# Shaping a minibinder for bacteriophage lambda head decoration protein D

How does a small helical protein grip a surface made mostly of polar loops? This site on bacteriophage lambda head decoration protein D mixes charges, hydroxyls and exposed backbone with a little hydrocarbon, so a binder must compete with water for much of it.

The target sequence is: MEGIAQTRTEYGSGNRRWLGDLHGLNSTEGGTLNGALFPAGTFPDGLVRSGTDLGRVTASGLLGPYDNAATDGRQTCVGHLVSDQVVTATSRNDAALLNHGAVVRTYLPTGSGHDAAAEADLPGIRYRNA

The starting binder, 81 residues long, is: SSDEFAKMLNELSGAAQAINPEVGDFTIDFALEYLRERGATGNYGSINEREFLEEVKRRLLEKFPQYREEIERLFRERFGL

The two are predicted to dock like this:
């Protein structure tokens, strides 16, 4: 029915467009998200979107959001979250991160925290605009 | 608990992704809207898991009839539905 107006909510569109190619997915790194590090103001509903820049807390080895102003190790971007994750204040989520390949920075999610310093931290990734 | 629900949701979303990225993306977005509509954001442990899973299954079969067998297998094998 081509003429029917589509007024329904569309879910689940375009979450992976930031992936510039699939080769990087063959060599993803594993890590554990510490849900306490993901503030609700930036990650409403506890949703950490695919593509979010991640940093590792040196003392614990656990992953949180990349934050160039941090002093606990998260100031260094270690990769991009491969798949959406729902976190809670106490959750520990096993996750894959991309640290090699190609990324379309234009499609990184709102709240990714991505900046030029993050790109300098990831020389194995070729960044481009859409 | 909220942790148990989040773990179940991540498992459901990941399994849906394995069928097709669109199925996975739909699943997590719908699930979060379901929670928001019931005032359960931040308190996921208040949700009846079986009722939730049955509603997600219904919506996935409606939205993705082309993946009916995979969706039915997912819920049967992972969640006993």
């Amino acid at each position: 029915m081509e003429g029917i107006a589509q007024t329904r909510t569309e879910y689940g569109s375009g979450n992976r467009r930031w992936l510039g190619d699939l080769h990087g997915l063959n060599s993803t790194e594993g890590g554990t998200l510490n849900g306490a590090l993901f503030p609700a103001g930036t990650f409403p509903d506890g949703l950490v979107r695919s593509g979010t820049d991640l940093g590792r807390v040196t003392a614990s080895g656990l992953l949180g959001p990349y934050d160039n102003a941090a002093t606990d190790g998260r100031q260094t971007c270690v990769g991009h979250l491969v798949s959406d994750q729902v976190v809670t204040a106490t959750s520990r989520n096993d996750a894959a991160l991309l640290n090699h390949g190609a990324v379309v920075r234009t499609y990184l999610p709102t709240g990714s925290g991505h900046d030029a310093a993050a790109e300098a931290d990831l020389p194995g990734i070729r960044y481009r605009n859409a | 608990s909220s942790d148990e629900f989040a773990k179940m949701l991540n498992e459901l979303s990941g399994a849906a992704q394995a069928i097709n990225p669109e199925v996975g993306d739909f699943t997590i977005d719908f699930a979060l809207e379901y929670l928001r509509e019931r005032g359960a954001t931040g308190n996921y442990g208040s949700i009846n898991e079986r009722e939730f899973l049955e509603e997600v299954k219904r919506r996935l079969l409606e939205k993705f009839p082309q993946y009916r067998e995979e969706i039915e297998r997912l819920f049967r094998e992972r969640f006993g539905l």

All structures and binding outcomes here are predicted by computation rather than measured. Every change is made in the binder, on the best design so far.

## Aspartate 3 to serine, phenylalanine 30 to leucine

Binder Asp3 hydrogen-bonds to target Thr88 and Thr90, while Phe30 rests against target Tyr11. Can smaller side chains do these jobs?

Predicted binding is weaker, and no reliable pose emerges. Shorter reach or lost aromatic contact could be responsible.

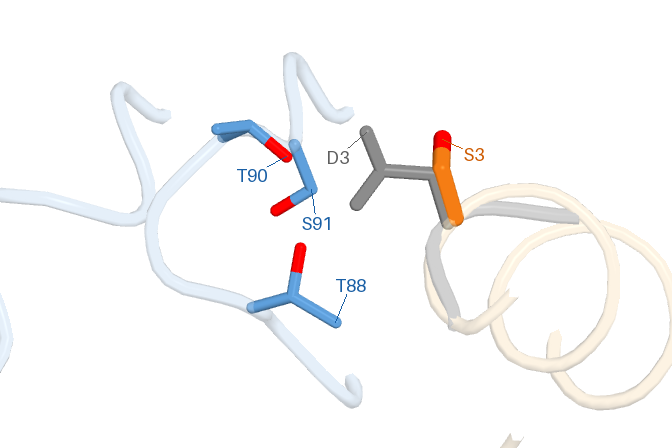
Aspartate 3 to serine, overlaid on the earlier pose, with the old side chain gray, the new one orange and target Thr88, Thr90 and Ser91 blue. Throughout, dashed lines are the polar contacts of just the one model drawn; the text goes by what most predictions agree on, which may be fewer bonds.

## Aspartate 3 to histidine, aspartate 29 to methionine, tyrosine 44 to arginine

Binder Asp29 forms a salt bridge with target Arg49 and contacts target Tyr11 and Gly12. Binder Tyr44 hydrogen-bonds to target Asp45's backbone. What if both change, along with the threonine-binding Asp3?

The model gives weaker binding and an uncertain placement. Methionine cannot keep the salt bridge, which may contribute.

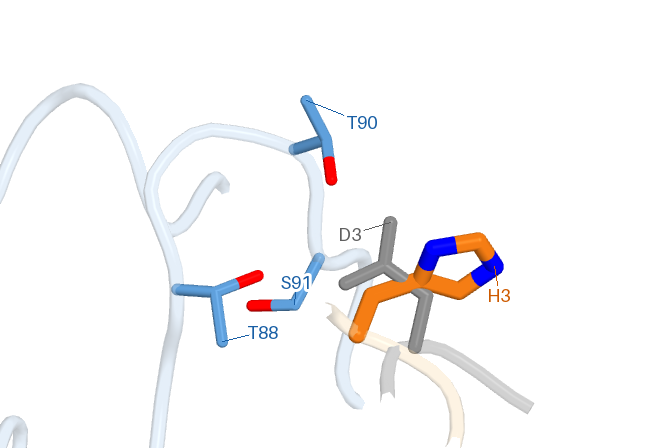
Aspartate 3 to histidine, beside target Thr88, Thr90 and Ser91.

## Aspartate 3 to asparagine, asparagine 10 to tyrosine, leucine 32 to phenylalanine

Binder Asn10 hydrogen-bonds to target Val86's backbone, and Leu32 touches target Leu47. Would rings here help, with a neutral amide facing the target threonines?

Predicted binding weakens, with no dependable pose. The rings may be too bulky, or Asp3's charge may be missed.

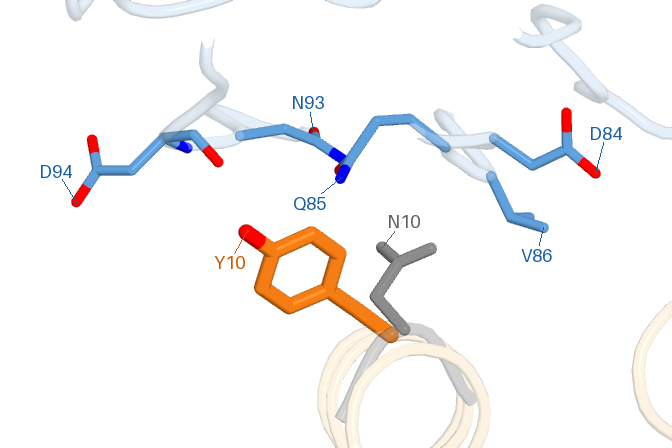
Asparagine 10 to tyrosine, overlaid on the earlier pose near target Asp84, Gln85 and Val86.

## Serine 13 to histidine, aspartate 29 to glutamate

Binder Ser13 has no steady partner, whereas Asp29 engages target Tyr11, Gly12 and Arg49. What comes of enlarging both?

Predicted binding is much stronger, and both changes carry forward. His13 lies against target Asp84. Glu29 keeps only the salt bridge, and binder Gln17 loses its hydrogen bond to target Arg16. The histidine contact is a plausible source of the gain, though neither change is tested alone.

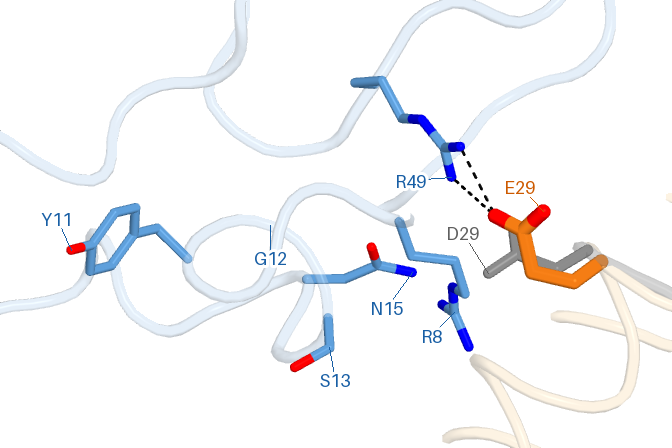
Aspartate 29 to glutamate, among target Tyr11, Gly12 and Arg49.

## Proline 21 to aspartate, glutamate 29 to aspartate

Binder Pro21 makes no lasting target contact, and Glu29 pairs with target Arg49. Is it useful to add one acid and shorten another?

The result is much stronger predicted binding, and both changes stay. Asp21 forms a salt bridge with target Arg16. Asp29 regains target Tyr11 and the Gly12 backbone, despite lying near the target's negative Asp84. Binder Gln17 also gains a hydrogen bond to target Ser83, and binder Leu32 reaches target Asp45. The new charge pair and restored contacts may both help.

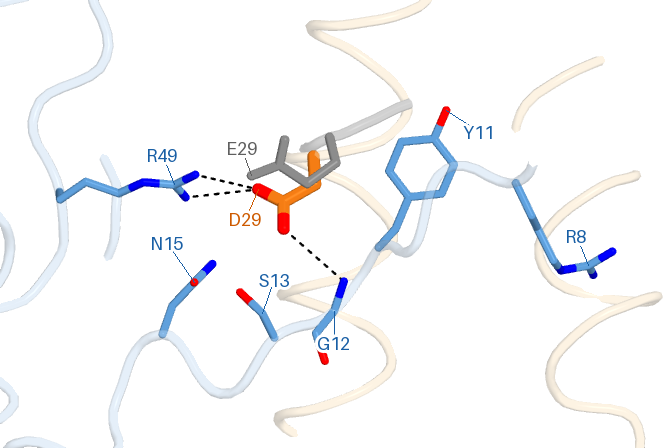
Glutamate 29 to aspartate, among target Tyr11, Gly12 and Arg49.

## Asparagine 10 to methionine, aspartate 29 to tyrosine

Binder Asn10 holds target Val86's backbone, and Asp29 pairs with target Arg49. Can larger, greasier residues substitute?

Binding is predicted to be far weaker, with no settled arrangement. Added surface probably cannot repay a lost hydrogen bond and salt bridge.

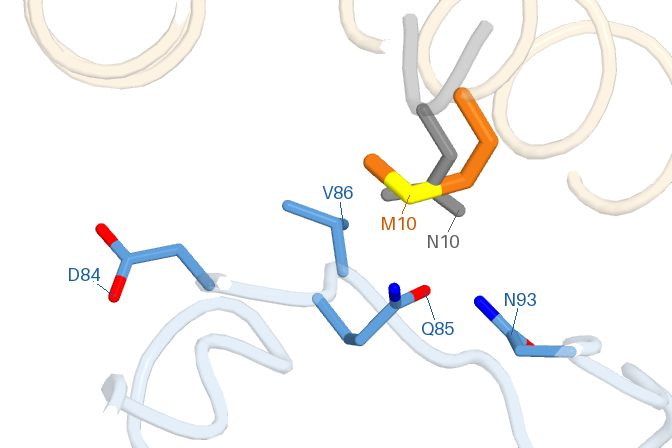
Asparagine 10 to methionine, beside target Asp84, Gln85 and Val86.

## Leucine 9 to alanine, glutamate 33 to methionine

Binder Leu9 touches target Val86, while Glu33 leans on target Tyr11. What happens when one shrinks and the other loses its charge?

Predicted binding becomes much weaker, and the pose is unreliable. Alanine may leave a gap beside the valine, although the methionine could also be responsible.

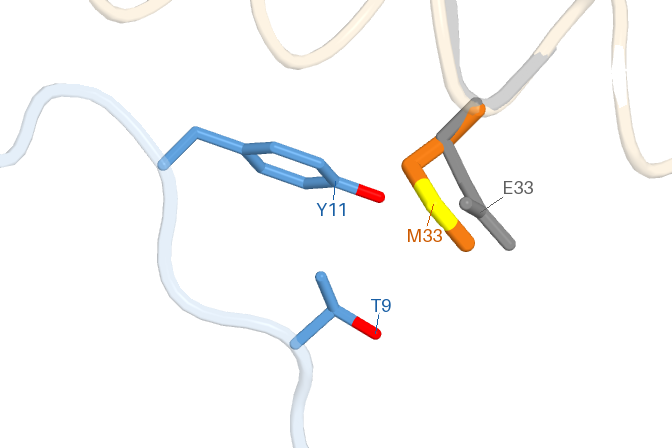
Glutamate 33 to methionine, overlaid on the earlier pose near target Thr9 and Tyr11.

## Leucine 9 to isoleucine, threonine 41 to isoleucine, asparagine 48 to serine

Binder Leu9 meets target Val86. In the binder's loop, Thr41 hydrogen-bonds to target Asp45, and Asn48 has no steady partner. How do two isoleucines and a serine fare?

Predicted binding is stronger, and all three carry forward. Ile41 rests against target Asp45 without the hydrogen bond, and Ser48 remains unengaged. Ile9 only grazes target Val86, but binder Leu32 now reaches that valine and leaves target Asp45. Repacking may explain the gain, though no single change can claim it.

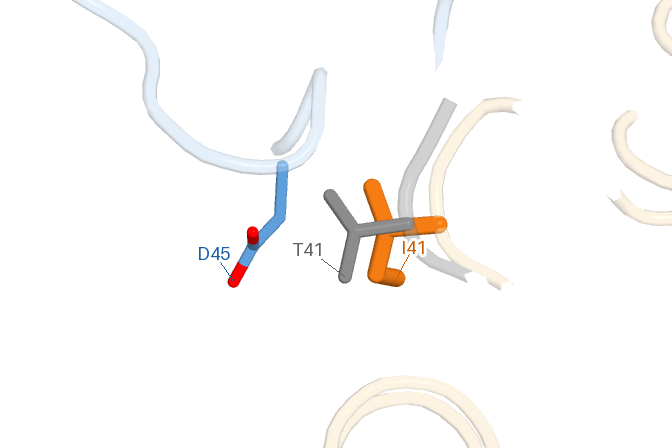
Threonine 41 to isoleucine, beside target Asp45.

## Isoleucine 9 to leucine, isoleucine 41 to leucine

Binder Ile9 skims target Val86, and Ile41 touches target Asp45. Does moving a side chain's branch matter?

It does: predicted binding is weaker. Leu9 regains the valine and Leu41 still meets the aspartate, but binder Leu32 loses target Val86. Shape seems important, perhaps through its effect on neighbouring residues.

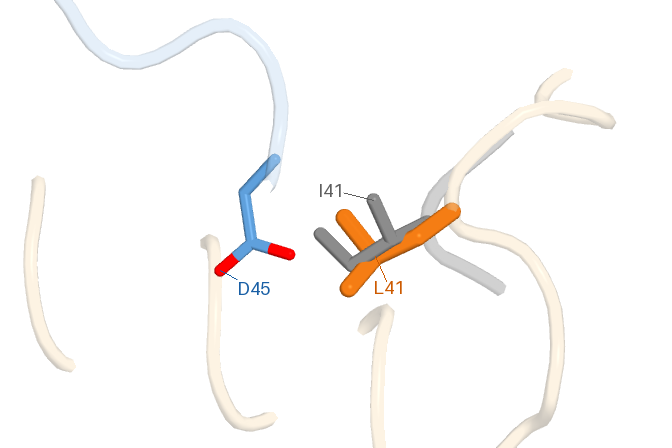
Isoleucine 41 to leucine, beside target Asp45.

## Aspartate 3 to asparagine, glutamate 22 to tryptophan

Binder Asp3 engages target Thr88, Thr90 and Ser91, while Glu22 has no regular target contact. Are their charges dispensable?

Modelled binding is far weaker, without a trustworthy pose. An amide may accept the threonines' hydrogen bonds less well, though tryptophan could carry its own cost.

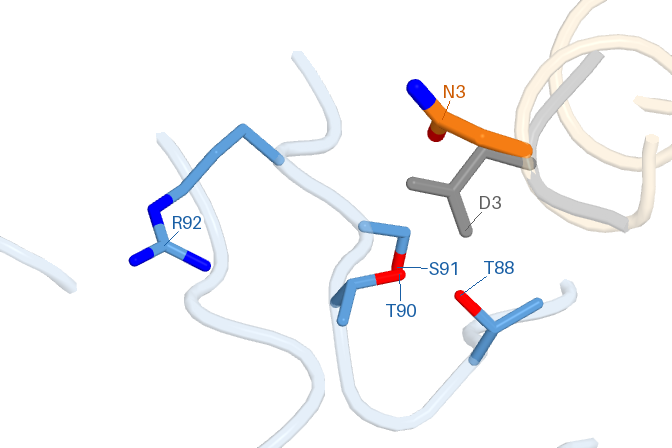
Aspartate 3 to asparagine, overlaid on the earlier pose near target Thr88, Thr90, Ser91 and Arg92.

## Aspartate 3 to proline, arginine 36 to valine

Binder Asp3 bonds to the target threonines, and Arg36 forms a salt bridge with target Asp45. Can nonpolar residues serve instead?

Much weaker predicted binding follows, with no clear placement. The likely reason is that neither replacement can make those polar interactions.

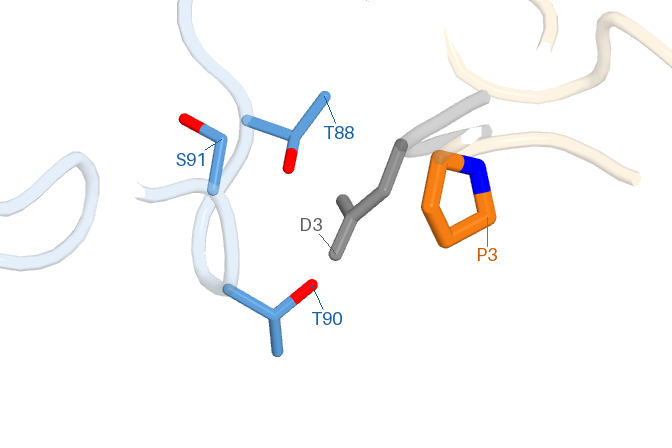
Aspartate 3 to proline, overlaid on the earlier pose near target Thr88, Thr90 and Ser91.

## Alanine 6 to aspartate, arginine 36 to tyrosine

Binder Ala6 brushes target Val86 and Thr88, while Arg36 pairs with target Asp45. Does a more negative face suit the site?

Predicted binding is far weaker, and the complex is poorly defined. Losing the salt bridge and pressing a charge toward valine could both hurt.

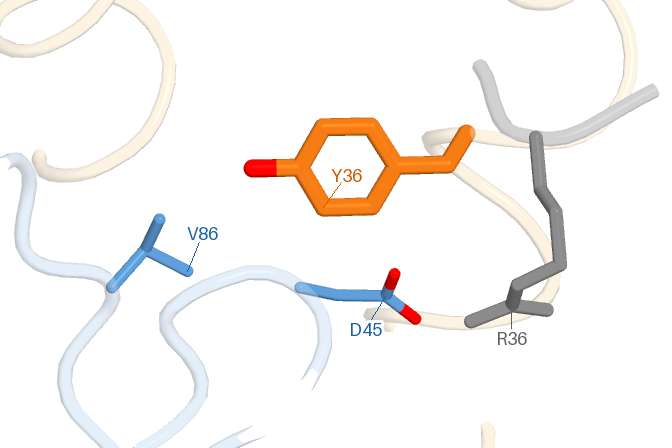
Arginine 36 to tyrosine, overlaid on the earlier pose near target Asp45 and Val86.

## Aspartate 3 to glutamate, asparagine 10 to aspartate, isoleucine 41 to serine

These binder residues meet the target's threonines, Val86 backbone and Asp45, respectively. Are two conservative swaps and a smaller loop residue tolerated?

The prediction is much weaker binding and an unresolved pose. Among several possible causes, aspartate cannot donate a side-chain hydrogen bond as asparagine can.

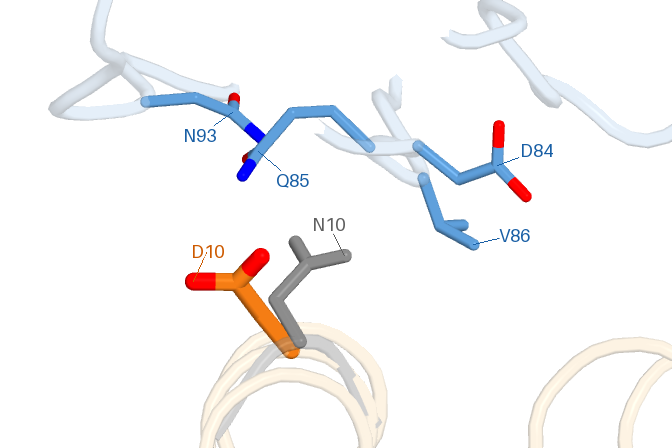
Asparagine 10 to aspartate, overlaid on the earlier pose near target Asp84, Gln85 and Val86.

## Aspartate 3 to asparagine, glutamate 22 to arginine, isoleucine 41 to methionine

In the binder, Asp3 holds the target threonines, Glu22 lacks a steady partner, and Ile41 meets target Asp45. How does a less acidic design with a flexible methionine perform?

Its predicted binding is far weaker, and its position is uncertain. Asp3's loss is again a suspect, but again has company.

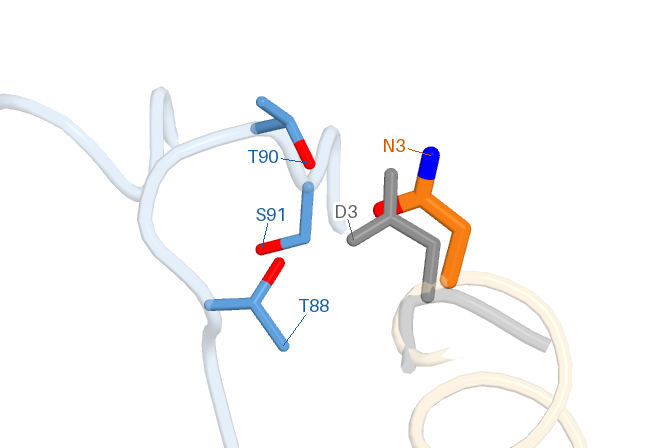
Aspartate 3 to asparagine, overlaid on the earlier pose near target Thr88, Thr90 and Ser91.

## Leucine 32 to glutamate, tyrosine 44 to leucine

Binder Leu32 covers target Leu47 and Val86, and binder Tyr44 just reaches that valine. What do a new charge and a smaller hydrophobe bring?

They bring weaker predicted binding. Glu32 keeps target Leu47 and gains a salt bridge with target Arg49, but sits near target Asp45. Leu44 grazes target Thr88. Repulsion and the cost of stripping water from the acid may outweigh the new pairing, even though binder Ala6 and Ile9 settle onto target Val86.

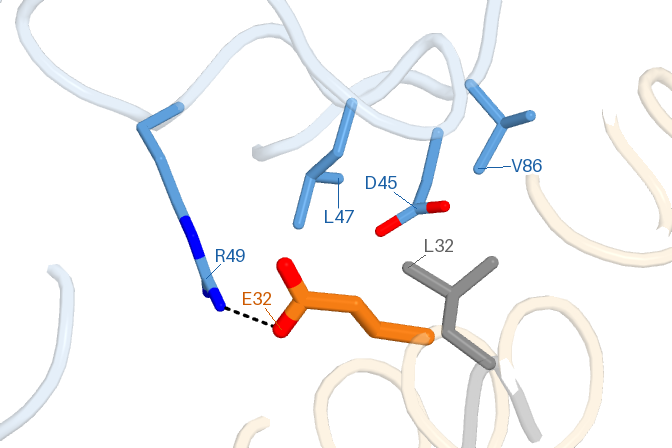
Leucine 32 to glutamate, among target Asp45, Leu47, Arg49 and Val86.

## Alanine 6 to tryptophan, glutamine 17 to leucine

Binder Ala6 lightly contacts target Val86 and Thr88, while Gln17 touches target Arg16 and hydrogen-bonds to target Ser83. Is more hydrophobic surface welcome?

Binding is computed to be much weaker, with no convincing pose. Tryptophan may not fit, and leucine cannot keep the hydrogen bond.

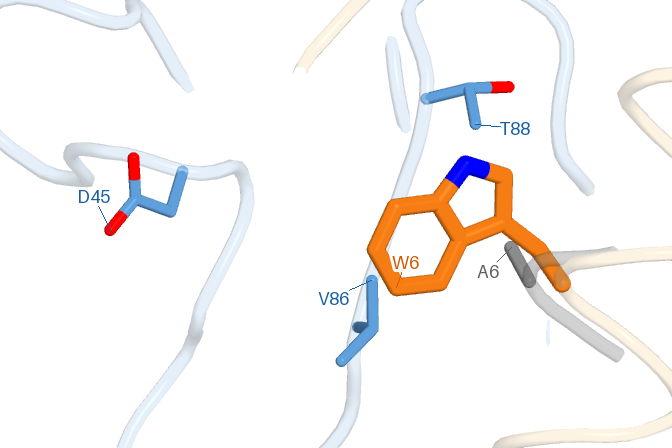
Alanine 6 to tryptophan, overlaid on the earlier pose near target Asp45, Val86 and Thr88.

## Aspartate 21 to histidine, isoleucine 41 to lysine

Binder Asp21 pairs with target Arg16, and Ile41 lies against target Asp45. Can one salt bridge be traded for another?

Predicted binding is far weaker, and no reliable pose shows whether lysine finds the aspartate. Losing the established pair, the isoleucine contact or both is the likely cause.

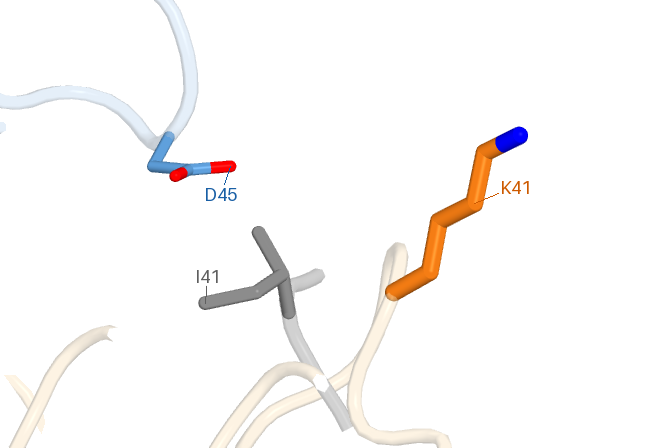
Isoleucine 41 to lysine, beside target Asp45.

## What this target wants from a binder

The best design overall is the eighth, with much stronger predicted binding than the start and a confidently modelled interface. It carries leucine 9 to isoleucine, serine 13 to histidine, proline 21 to aspartate, threonine 41 to isoleucine and asparagine 48 to serine.

Its sequence is: SSDEFAKMINELHGAAQAINDEVGDFTIDFALEYLRERGAIGNYGSISEREFLEEVKRRLLEKFPQYREEIERLFRERFGL

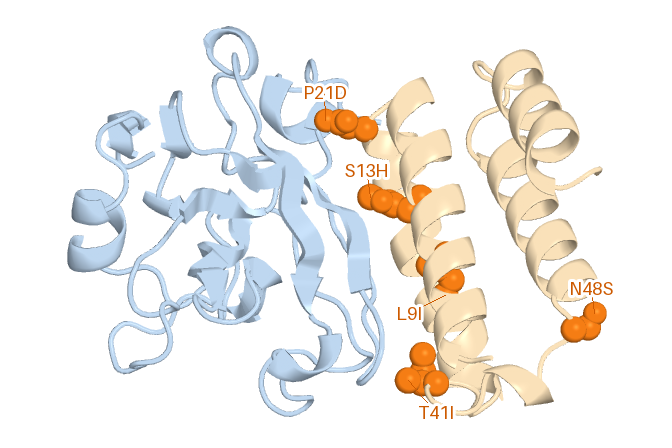
The final complex, with the target pale blue, the binder pale orange and side chains that differ from the start as orange spheres.

Because changes always come in groups, preferences at single positions are inferences. On the binder's first helix, the predictions favor polar side chains: Asp3 for target Thr88 and Thr90, Asn10 for target Val86's backbone, His13 against target Asp84, and Gln17 for target Ser83. On the second helix they favor complementary charges, with binder Asp21, Asp29 and Arg36 facing target Arg16, Arg49 and Asp45, respectively. Binder Ile28 and Leu32 cover target Leu47, with Leu32 also reaching target Val86, and isoleucines at binder positions 9 and 41 fare better than leucines.

The predictions disfavor designs that replace these polar partners, put bulk or charge at binder position 6, or place an acid at binder position 32, even when it makes a new salt bridge.